Biochemist: The target is elongation factor P from Rhizobium etli: MVKVIASSVRKGNVLDVDGKLYVVLTAQNFHPGKGTPVTQVDMRRIVDGVKVSERWRTTEQVERAFVEDVNFQYLYEDGEGFHFMNPANYDQVVVSQETMGDQKAYLQEGMTCILSIHEGIPLALELPRHVTLEIVETEPVVKGQTASSSYKPAMLSNGIRTSVPPHIDAGTRVVIATEDNSYVERAKD

The starting minibinder is: DEFLDYMRKLSRSQKKEALSRPKVIEAFLEVAKEAEKSEKKFKEAMKRFKKAMIVEAKKILAAQ

This is the structural model for those sequences.
Amino acid sequence: MVKVIASSVRKGNVLDVDGKLYVVLTAQNFHPGKGTPVTQVDMRRIVDGVKVSERWRTTEQVERAFVEDVNFQYLYEDGEGFHFMNPANYDQVVVSQETMGDQKAYLQEGMTCILSIHEGIPLALELPRHVTLEIVETEPVVKGQTASSSYKPAMLSNGIRTSVPPHIDAGTRVVIATEDNSYVERAKD
Amino acid sequence: DEFLDYMRKLSRSQKKEALSRPKVIEAFLEVAKEAEKSEKKFKEAMKRFKKAMIVEAKKILAAQ
Repeated sequence: MVKVIASSVRKGNVLDVDGKLYVVLTAQNFHPGKGTPVTQVDMRRIVDGVKVSERWRTTEQVERAFVEDVNFQYLYEDGEGFHFMNPANYDQVVVSQETMGDQKAYLQEGMTCILSIHEGIPLALELPRHVTLEIVETEPVVKGQTASSSYKPAMLSNGIRTSVPPHIDAGTRVVIATEDNSYVERAKD
Repeated sequence: DEFLDYMRKLSRSQKKEALSRPKVIEAFLEVAKEAEKSEKKFKEAMKRFKKAMIVEAKKILAAQ
């Protein structure tokens, strides 16, 4: 933990308020006409996702959690959540179902993810930017179709829907951007 | 799945102990090494890791 002035708080910071951790959603500094400048913070409590708002004087000290971004490899899932290990020091962490969310659709055994760690607790997970998946369903390729044809719907092997160029067939391995589920290119292998 | 069956029998602390055992760490490091190289070798390393975890899980369960 480190104490910081309220005006320095930014979106994505993790704050400790009365022993609870919150992820900052928005932070604004303003002067309400008369009186002392204030920082307005909207934030989400990590344990249950409840949104709260706080106001502090811009100079008031708040506790910011130190968050370290660390590479971990995914091992397996069970009833406790998603188990990870750090190959550098063998630290073991479990990412909860709530923290993983819909990102689990891209998760593959042995995949390296970036975990945002506070005091041994993973608060957030970042997938690799790109993942290779197979197209399991899409419209057949039509010979003579021009390159100017619109992208067509496709289903990925993990159940996510995307759009692909018209020359892509079912069974093709493709590179997908995990941020927005978009097609990037054919996989080279 | 035999691997998951054994994992369900362990407490959180027992899973942590199993993952810390030397044979499991050796297998995990092979997984980490192969993750960026060969899909075939990576899958084989994952199988060996799971087998090592099952062996250590059995030892831990037998000792309780």

Structural biologist: Every structure and effect here comes from comparing computed models of the complex, and none is measured.

Biochemist: Leucine 4, in the binder's first helix, grazes the target's Tyr76 and Glu77. Is predicted binding tighter or looser after changing leucine 4 to lysine?

Structural biologist: Neither, really. Lys4 finds no steady partner. Elsewhere the binder's Ala32 gains contact with Pro87, and its Lys15 loses a salt bridge to Glu80. Position 4 seems peripheral, and the starting design stays.

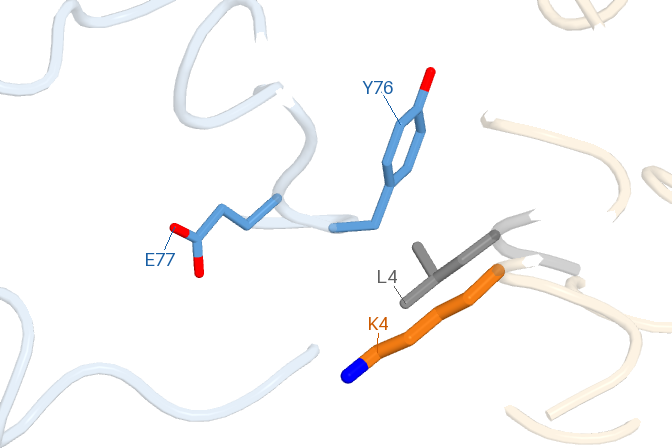
Leucine 4 to lysine near the target's Tyr76 and Glu77, with the old side chain gray, the new one orange and target residues blue. These views use one predicted model apiece and draw its polar contacts as dashes; the text follows the consensus of the predictions, so the two can differ.

Biochemist: In helix 2, lysine 16 hydrogen-bonds through its backbone to the target's Gln92. Suppose we change lysine 16 to arginine. Is the predicted binding poorer?

Structural biologist: No, about as good as before. Arg16 keeps that bond, lies against Gln92 and adds a hydrogen bond to its backbone. The extra contacts bring no clear benefit, so lysine stays.

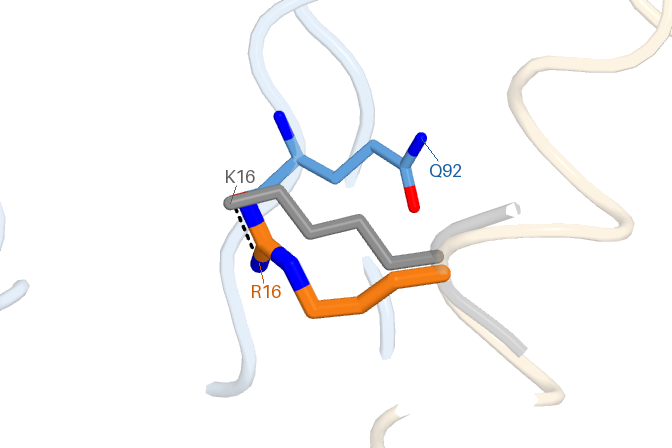
Lysine 16 to arginine beside the target's Gln92.

Biochemist: Lysine 50, in helix 4, forms a salt bridge with the target's Glu109. Does changing lysine 50 to histidine outperform the starting design?

Structural biologist: No, it is predicted to underperform, with no reliable placement on the target. Histidine is shorter and mostly uncharged, so it probably cannot replace the salt bridge.

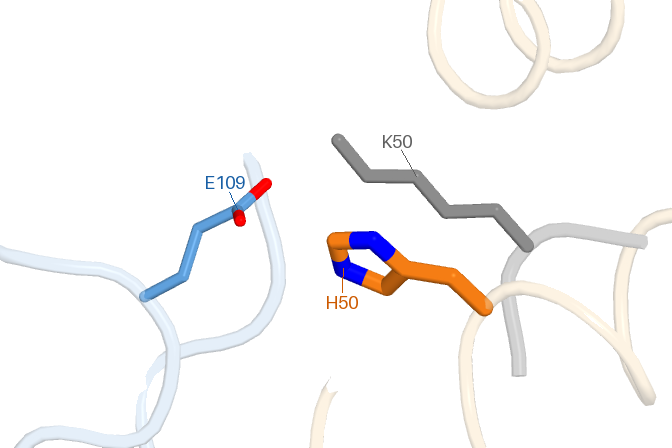
Lysine 50 to histidine near the target's Glu109.

Biochemist: Phenylalanine 3, in helix 1, rests against the target's Tyr76. Is phenylalanine 3 to valine harmful or helpful to the modelled complex?

Structural biologist: Harmful, and the binder's position becomes uncertain. Valine likely lacks the reach and broad face needed to cover the tyrosine ring.

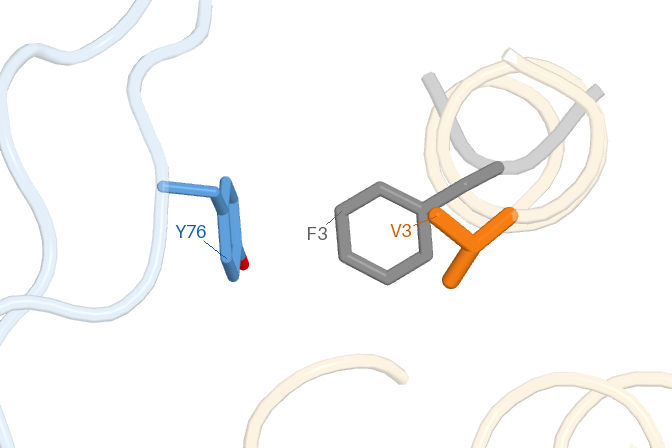
Phenylalanine 3 to valine near the target's Tyr76.

Biochemist: Alanine 35, in helix 3, brushes the target's Gln73 and Gly110. Tighter or looser after alanine 35 to serine?

Structural biologist: Tighter, by prediction, so it becomes the best design so far and Ser35 carries forward. A small hydroxyl could suit this polar spot, but the contacts here don't explain the gain: Ser35 only skims Gln73, and the binder's Arg12 loses its salt bridge to Glu80.

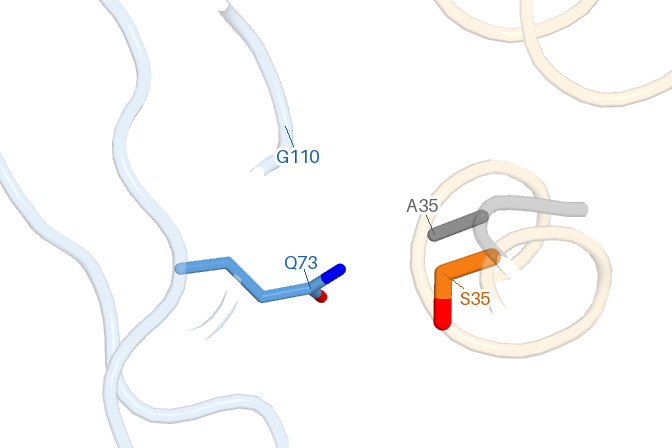
Alanine 35 to serine near the target's Gln73 and Gly110.

Biochemist: Leucine 19, in helix 2, nestles against the target's Leu75, Met85 and Gln92. Suppose we change leucine 19 to arginine. Is that a poorer binder?

Structural biologist: Yes, a poorer one in the prediction. Arg19 hydrogen-bonds to Tyr76 and Gln92 but leaves Leu75 and Met85. Although the binder's Arg12 regains its salt bridge, its Lys16 and Ser20 lose hydrogen bonds to Gln92, and its Ile25 comes off Met85. A long, charged side chain on this greasy patch probably unsettles its neighbors.

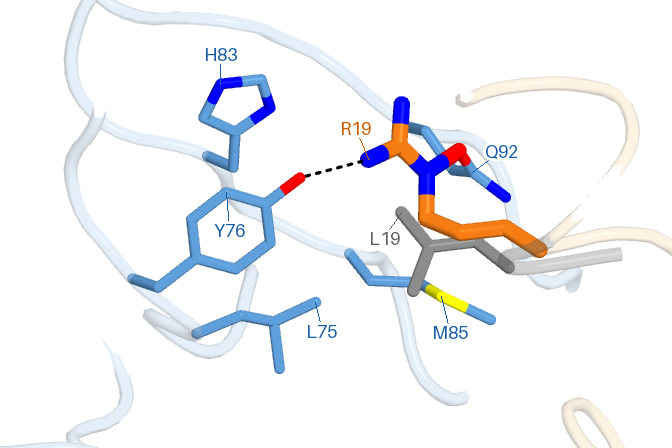
Leucine 19 to arginine among the target's Leu75, Tyr76, His83, Met85 and Gln92.

Biochemist: Isoleucine 25, in helix 3, sits against the target's Met85 and Tyr90. Does isoleucine 25 to tyrosine outperform the best design so far?

Structural biologist: No, it falls far behind in predicted binding, and no dependable arrangement emerges. The long ring and its hydroxyl may not fit where a compact hydrocarbon does.

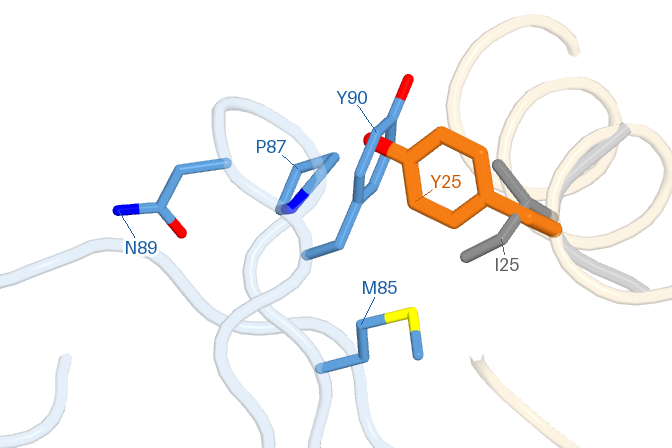
Isoleucine 25 to tyrosine, laid onto the earlier design's pose, near the target's Met85, Pro87, Asn89 and Tyr90.

Biochemist: Serine 13, in helix 2, has no stable contact with the target. Is serine 13 to alanine harmful or helpful?

Structural biologist: Neither; the computed effect is roughly neutral. Ala13 doesn't engage the target either, so the hydroxyl seems unimportant. Serine stays.

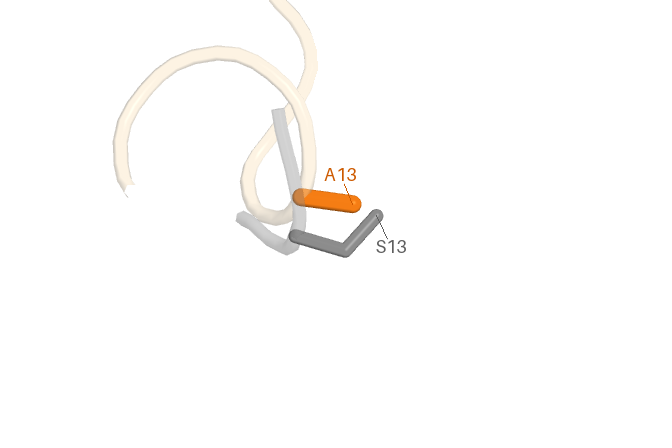
Serine 13 to alanine, with no target residue close enough to draw.

Biochemist: Lysine 16 still has its backbone bond to the target's Gln92. Tighter or looser after lysine 16 to phenylalanine?

Structural biologist: Neither is predicted. Phe16 preserves the bond and leans on Gln92. The positive charge appears dispensable, but the ring offers no advantage and isn't kept.

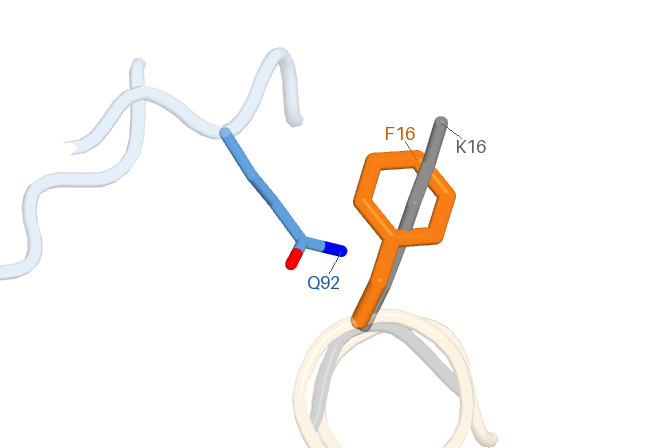
Lysine 16 to phenylalanine beside the target's Gln92.

Biochemist: Methionine 46, in helix 4, lies along the target's Glu109. Suppose we change methionine 46 to valine. Does the modelled binding suffer?

Structural biologist: Yes, it is poorer, and where the binder sits is unclear. Valine is short and less suited to helices, so it may lose the contact or disturb helix 4.

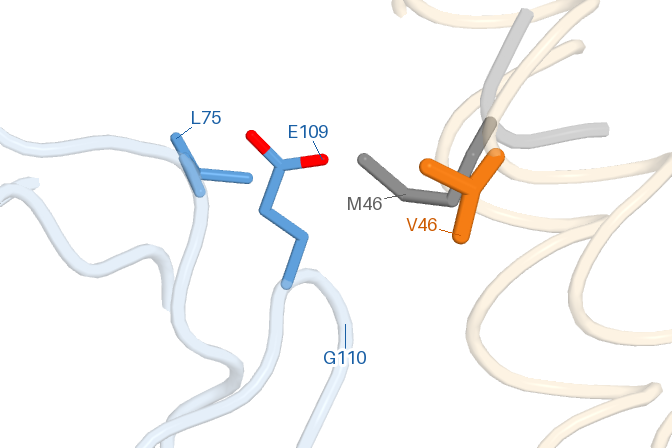
Methionine 46 to valine near the target's Leu75, Glu109 and Gly110.

Biochemist: Lysine 15, in helix 2, makes salt bridges to the target's Asp78 and Glu80. Does lysine 15 to tryptophan outperform the best design so far?

Structural biologist: No, it is predicted to underperform badly, without a trustworthy binding position. The substitution removes a positive charge from an acidic patch, and its bulk may add crowding.

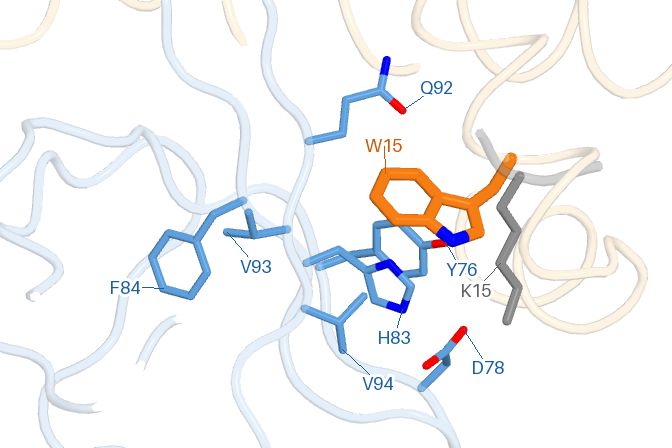
Lysine 15 to tryptophan near target residues including Tyr76, Asp78, His83 and Gln92.

Biochemist: Methionine 7, in helix 1, presses on the target's Tyr76. Is methionine 7 to lysine harmful or helpful?

Structural biologist: Very harmful in the model, which no longer places the binder convincingly. Lysine is similar in length, so the likely problem is putting a charge where Tyr76 had nonpolar cover.

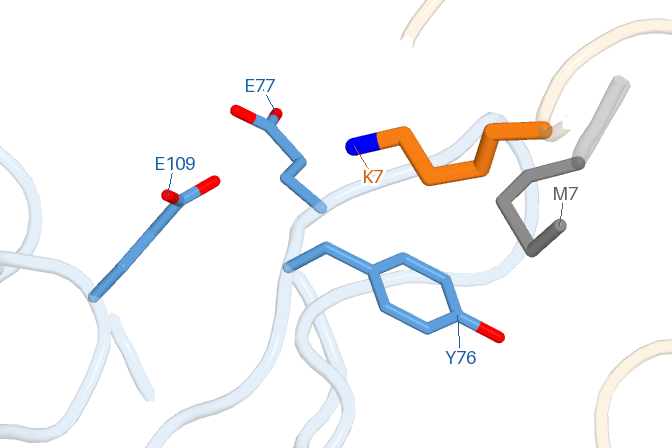
Methionine 7 to lysine near the target's Tyr76, Glu77 and Glu109.

Biochemist: Alanine 32, in helix 3, lightly touches the target's Gln73 and Pro87. Tighter or looser after alanine 32 to glycine?

Structural biologist: Looser, as computed. Gly32 retains only a slight touch on Gln73. The binder's Arg12 trades packing on Glu80 for a salt bridge, its Lys16 settles against Gln92, and its Ser20 loses a hydrogen bond there. Removing the methyl probably costs both contact with Pro87 and helix stability.

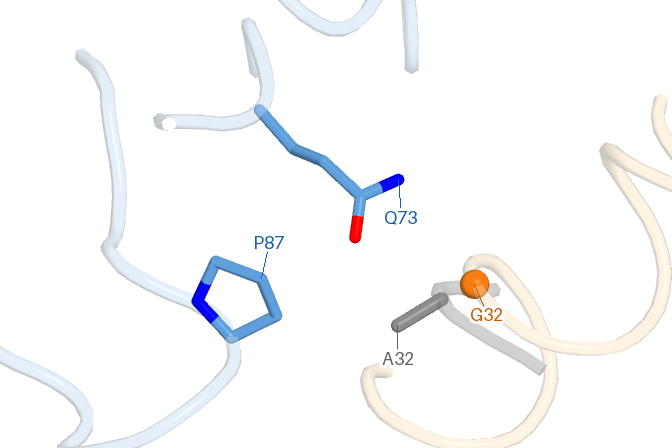
Alanine 32 to glycine near the target's Gln73 and Pro87.

Biochemist: Lysine 37, in a binder loop, has no lasting contact with the target. Suppose we change lysine 37 to arginine. Is that a poorer binder?

Structural biologist: No, it is expected to be about as good. Arg37 has the same charge and likewise finds no partner, so lysine stays.

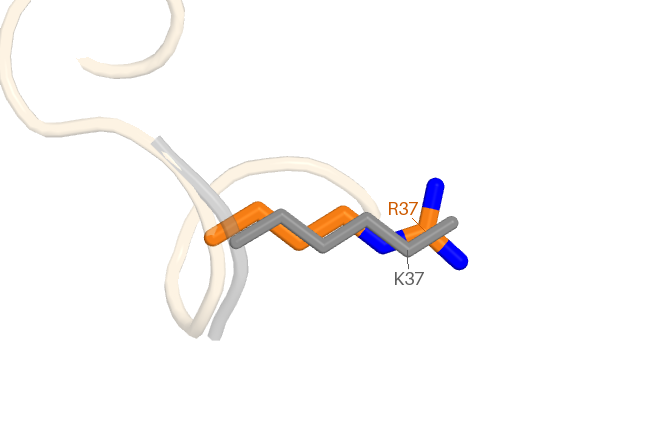
Lysine 37 to arginine, with no target residue close enough to draw.

Biochemist: Phenylalanine 42, in helix 4, lies against the target's Gly110. Does phenylalanine 42 to leucine outperform the best design so far?

Structural biologist: Yes, by a large predicted margin, and Leu42 carries forward alongside Ser35. It keeps the Gly110 contact, and the binder's Val31 joins it there. The binder's Arg12 also regains its salt bridge to Glu80, and its Lys16 rests on Gln92. Glycine leaves the target's backbone exposed, and a smaller side chain may let the helices settle closer to it.

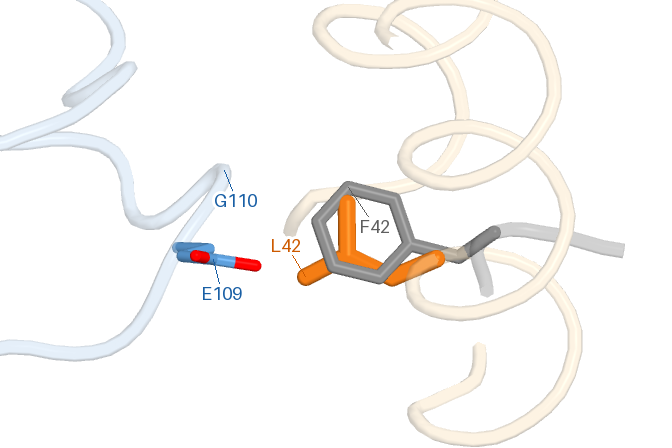
Phenylalanine 42 to leucine near the target's Glu109 and Gly110.

Biochemist: Leucine 19 still contacts the target's Leu75, Met85 and Gln92. Is leucine 19 to alanine harmful or helpful?

Structural biologist: Neither; it is predicted to be roughly neutral, and leucine stays. Ala19 only grazes Met85 and Gln92. The binder's Met46 now reaches Leu75 and its Lys15 pairs with Glu80, perhaps compensating, while its Ala32 leaves Pro87. So arginine's trouble here was probably its charge or length, more than the loss of leucine.

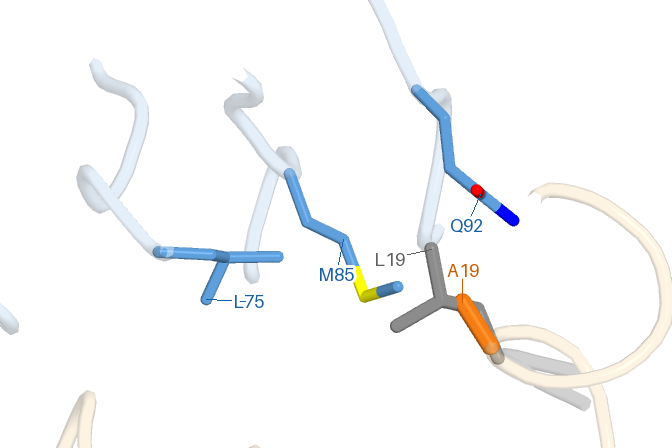
Leucine 19 to alanine near the target's Leu75, Met85 and Gln92.

Biochemist: Glutamate 30, in helix 3, makes no steady contact with the target. Tighter or looser after glutamate 30 to arginine?

Structural biologist: Neither, in the prediction. Arg30 also stays clear, which likely explains why reversing the charge matters little. The binder's Lys15 gains a salt bridge to Glu80, and its Lys16 loses the backbone bond to Gln92. Glutamate stays.

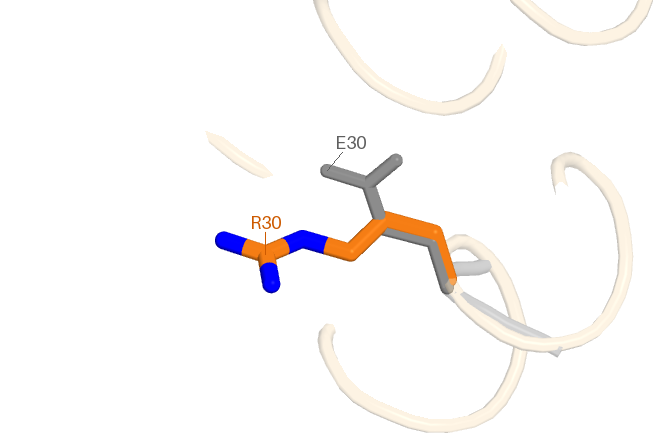
Glutamate 30 to arginine, with no target residue close enough to draw.

Biochemist: Lysine 16 now both packs against the target's Gln92 and bonds to it through the backbone. Suppose we change lysine 16 to alanine. Is predicted binding poorer?

Structural biologist: No, about the same, although Ala16 loses the bond and scarcely reaches Gln92. With arginine and phenylalanine also neutral, this position seems to contribute little. Lysine stays.

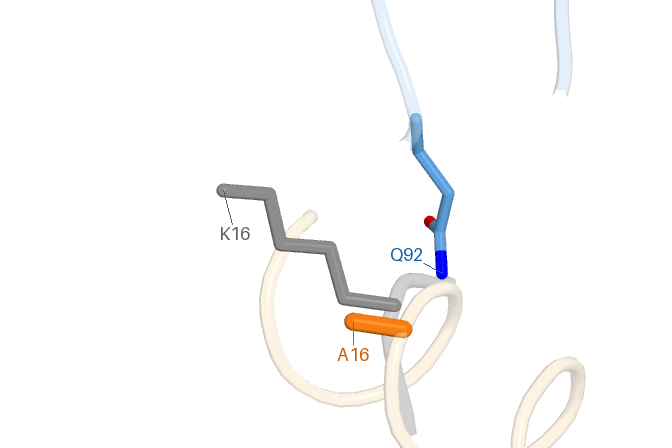
Lysine 16 to alanine beside the target's Gln92.

Biochemist: Which design is best overall?

Structural biologist: The one combining alanine 35 to serine with phenylalanine 42 to leucine: DEFLDYMRKLSRSQKKEALSRPKVIEAFLEVAKESEKSEKKLKEAMKRFKKAMIVEAKKILAAQ

It is predicted to bind far better than the start, with a confidently modelled interface. Here Ser35 hydrogen-bonds to the target's Gln73 and Thr112 and to the backbone of Gly110 and Thr112, while the binder's Glu39 forms a salt bridge with Arg173.

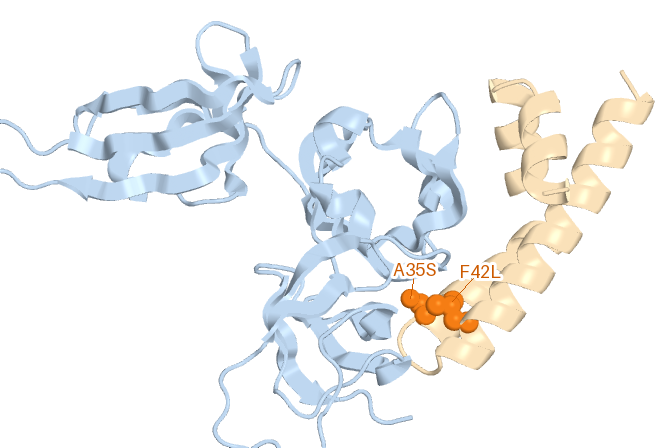
The final complex, with the target pale blue, the binder pale orange and the changed side chains as orange spheres.

Biochemist: What does this target want from a binder?

Structural biologist: The predictions favor nonpolar cover for the target's strands: binder Phe3 and Met7 on Tyr76, and a compact Ile25 on Tyr90. The binder's Phe28, Leu29 and Phe49 extend that cover over Leu75, Met85 and Tyr90, though no substitution tests them. Positive side chains suit the acidic patches, with binder Lys15 at Asp78, Lys50 at Glu109 and, also untested, Arg12 at Glu80. Around the target's Gln73 and Gly110, the models favor small Ala32, polar Ser35, leucine over phenylalanine at 42, and a long Met46.

Binder positions 4, 13, 16, 30 and 37 tolerate the substitutions tried, and 19 accepts alanine. The predictions argue against positive charge at 7 or 19, bulky rings at 15 or 25, valine at 3 or 46, histidine at 50 and glycine at 32.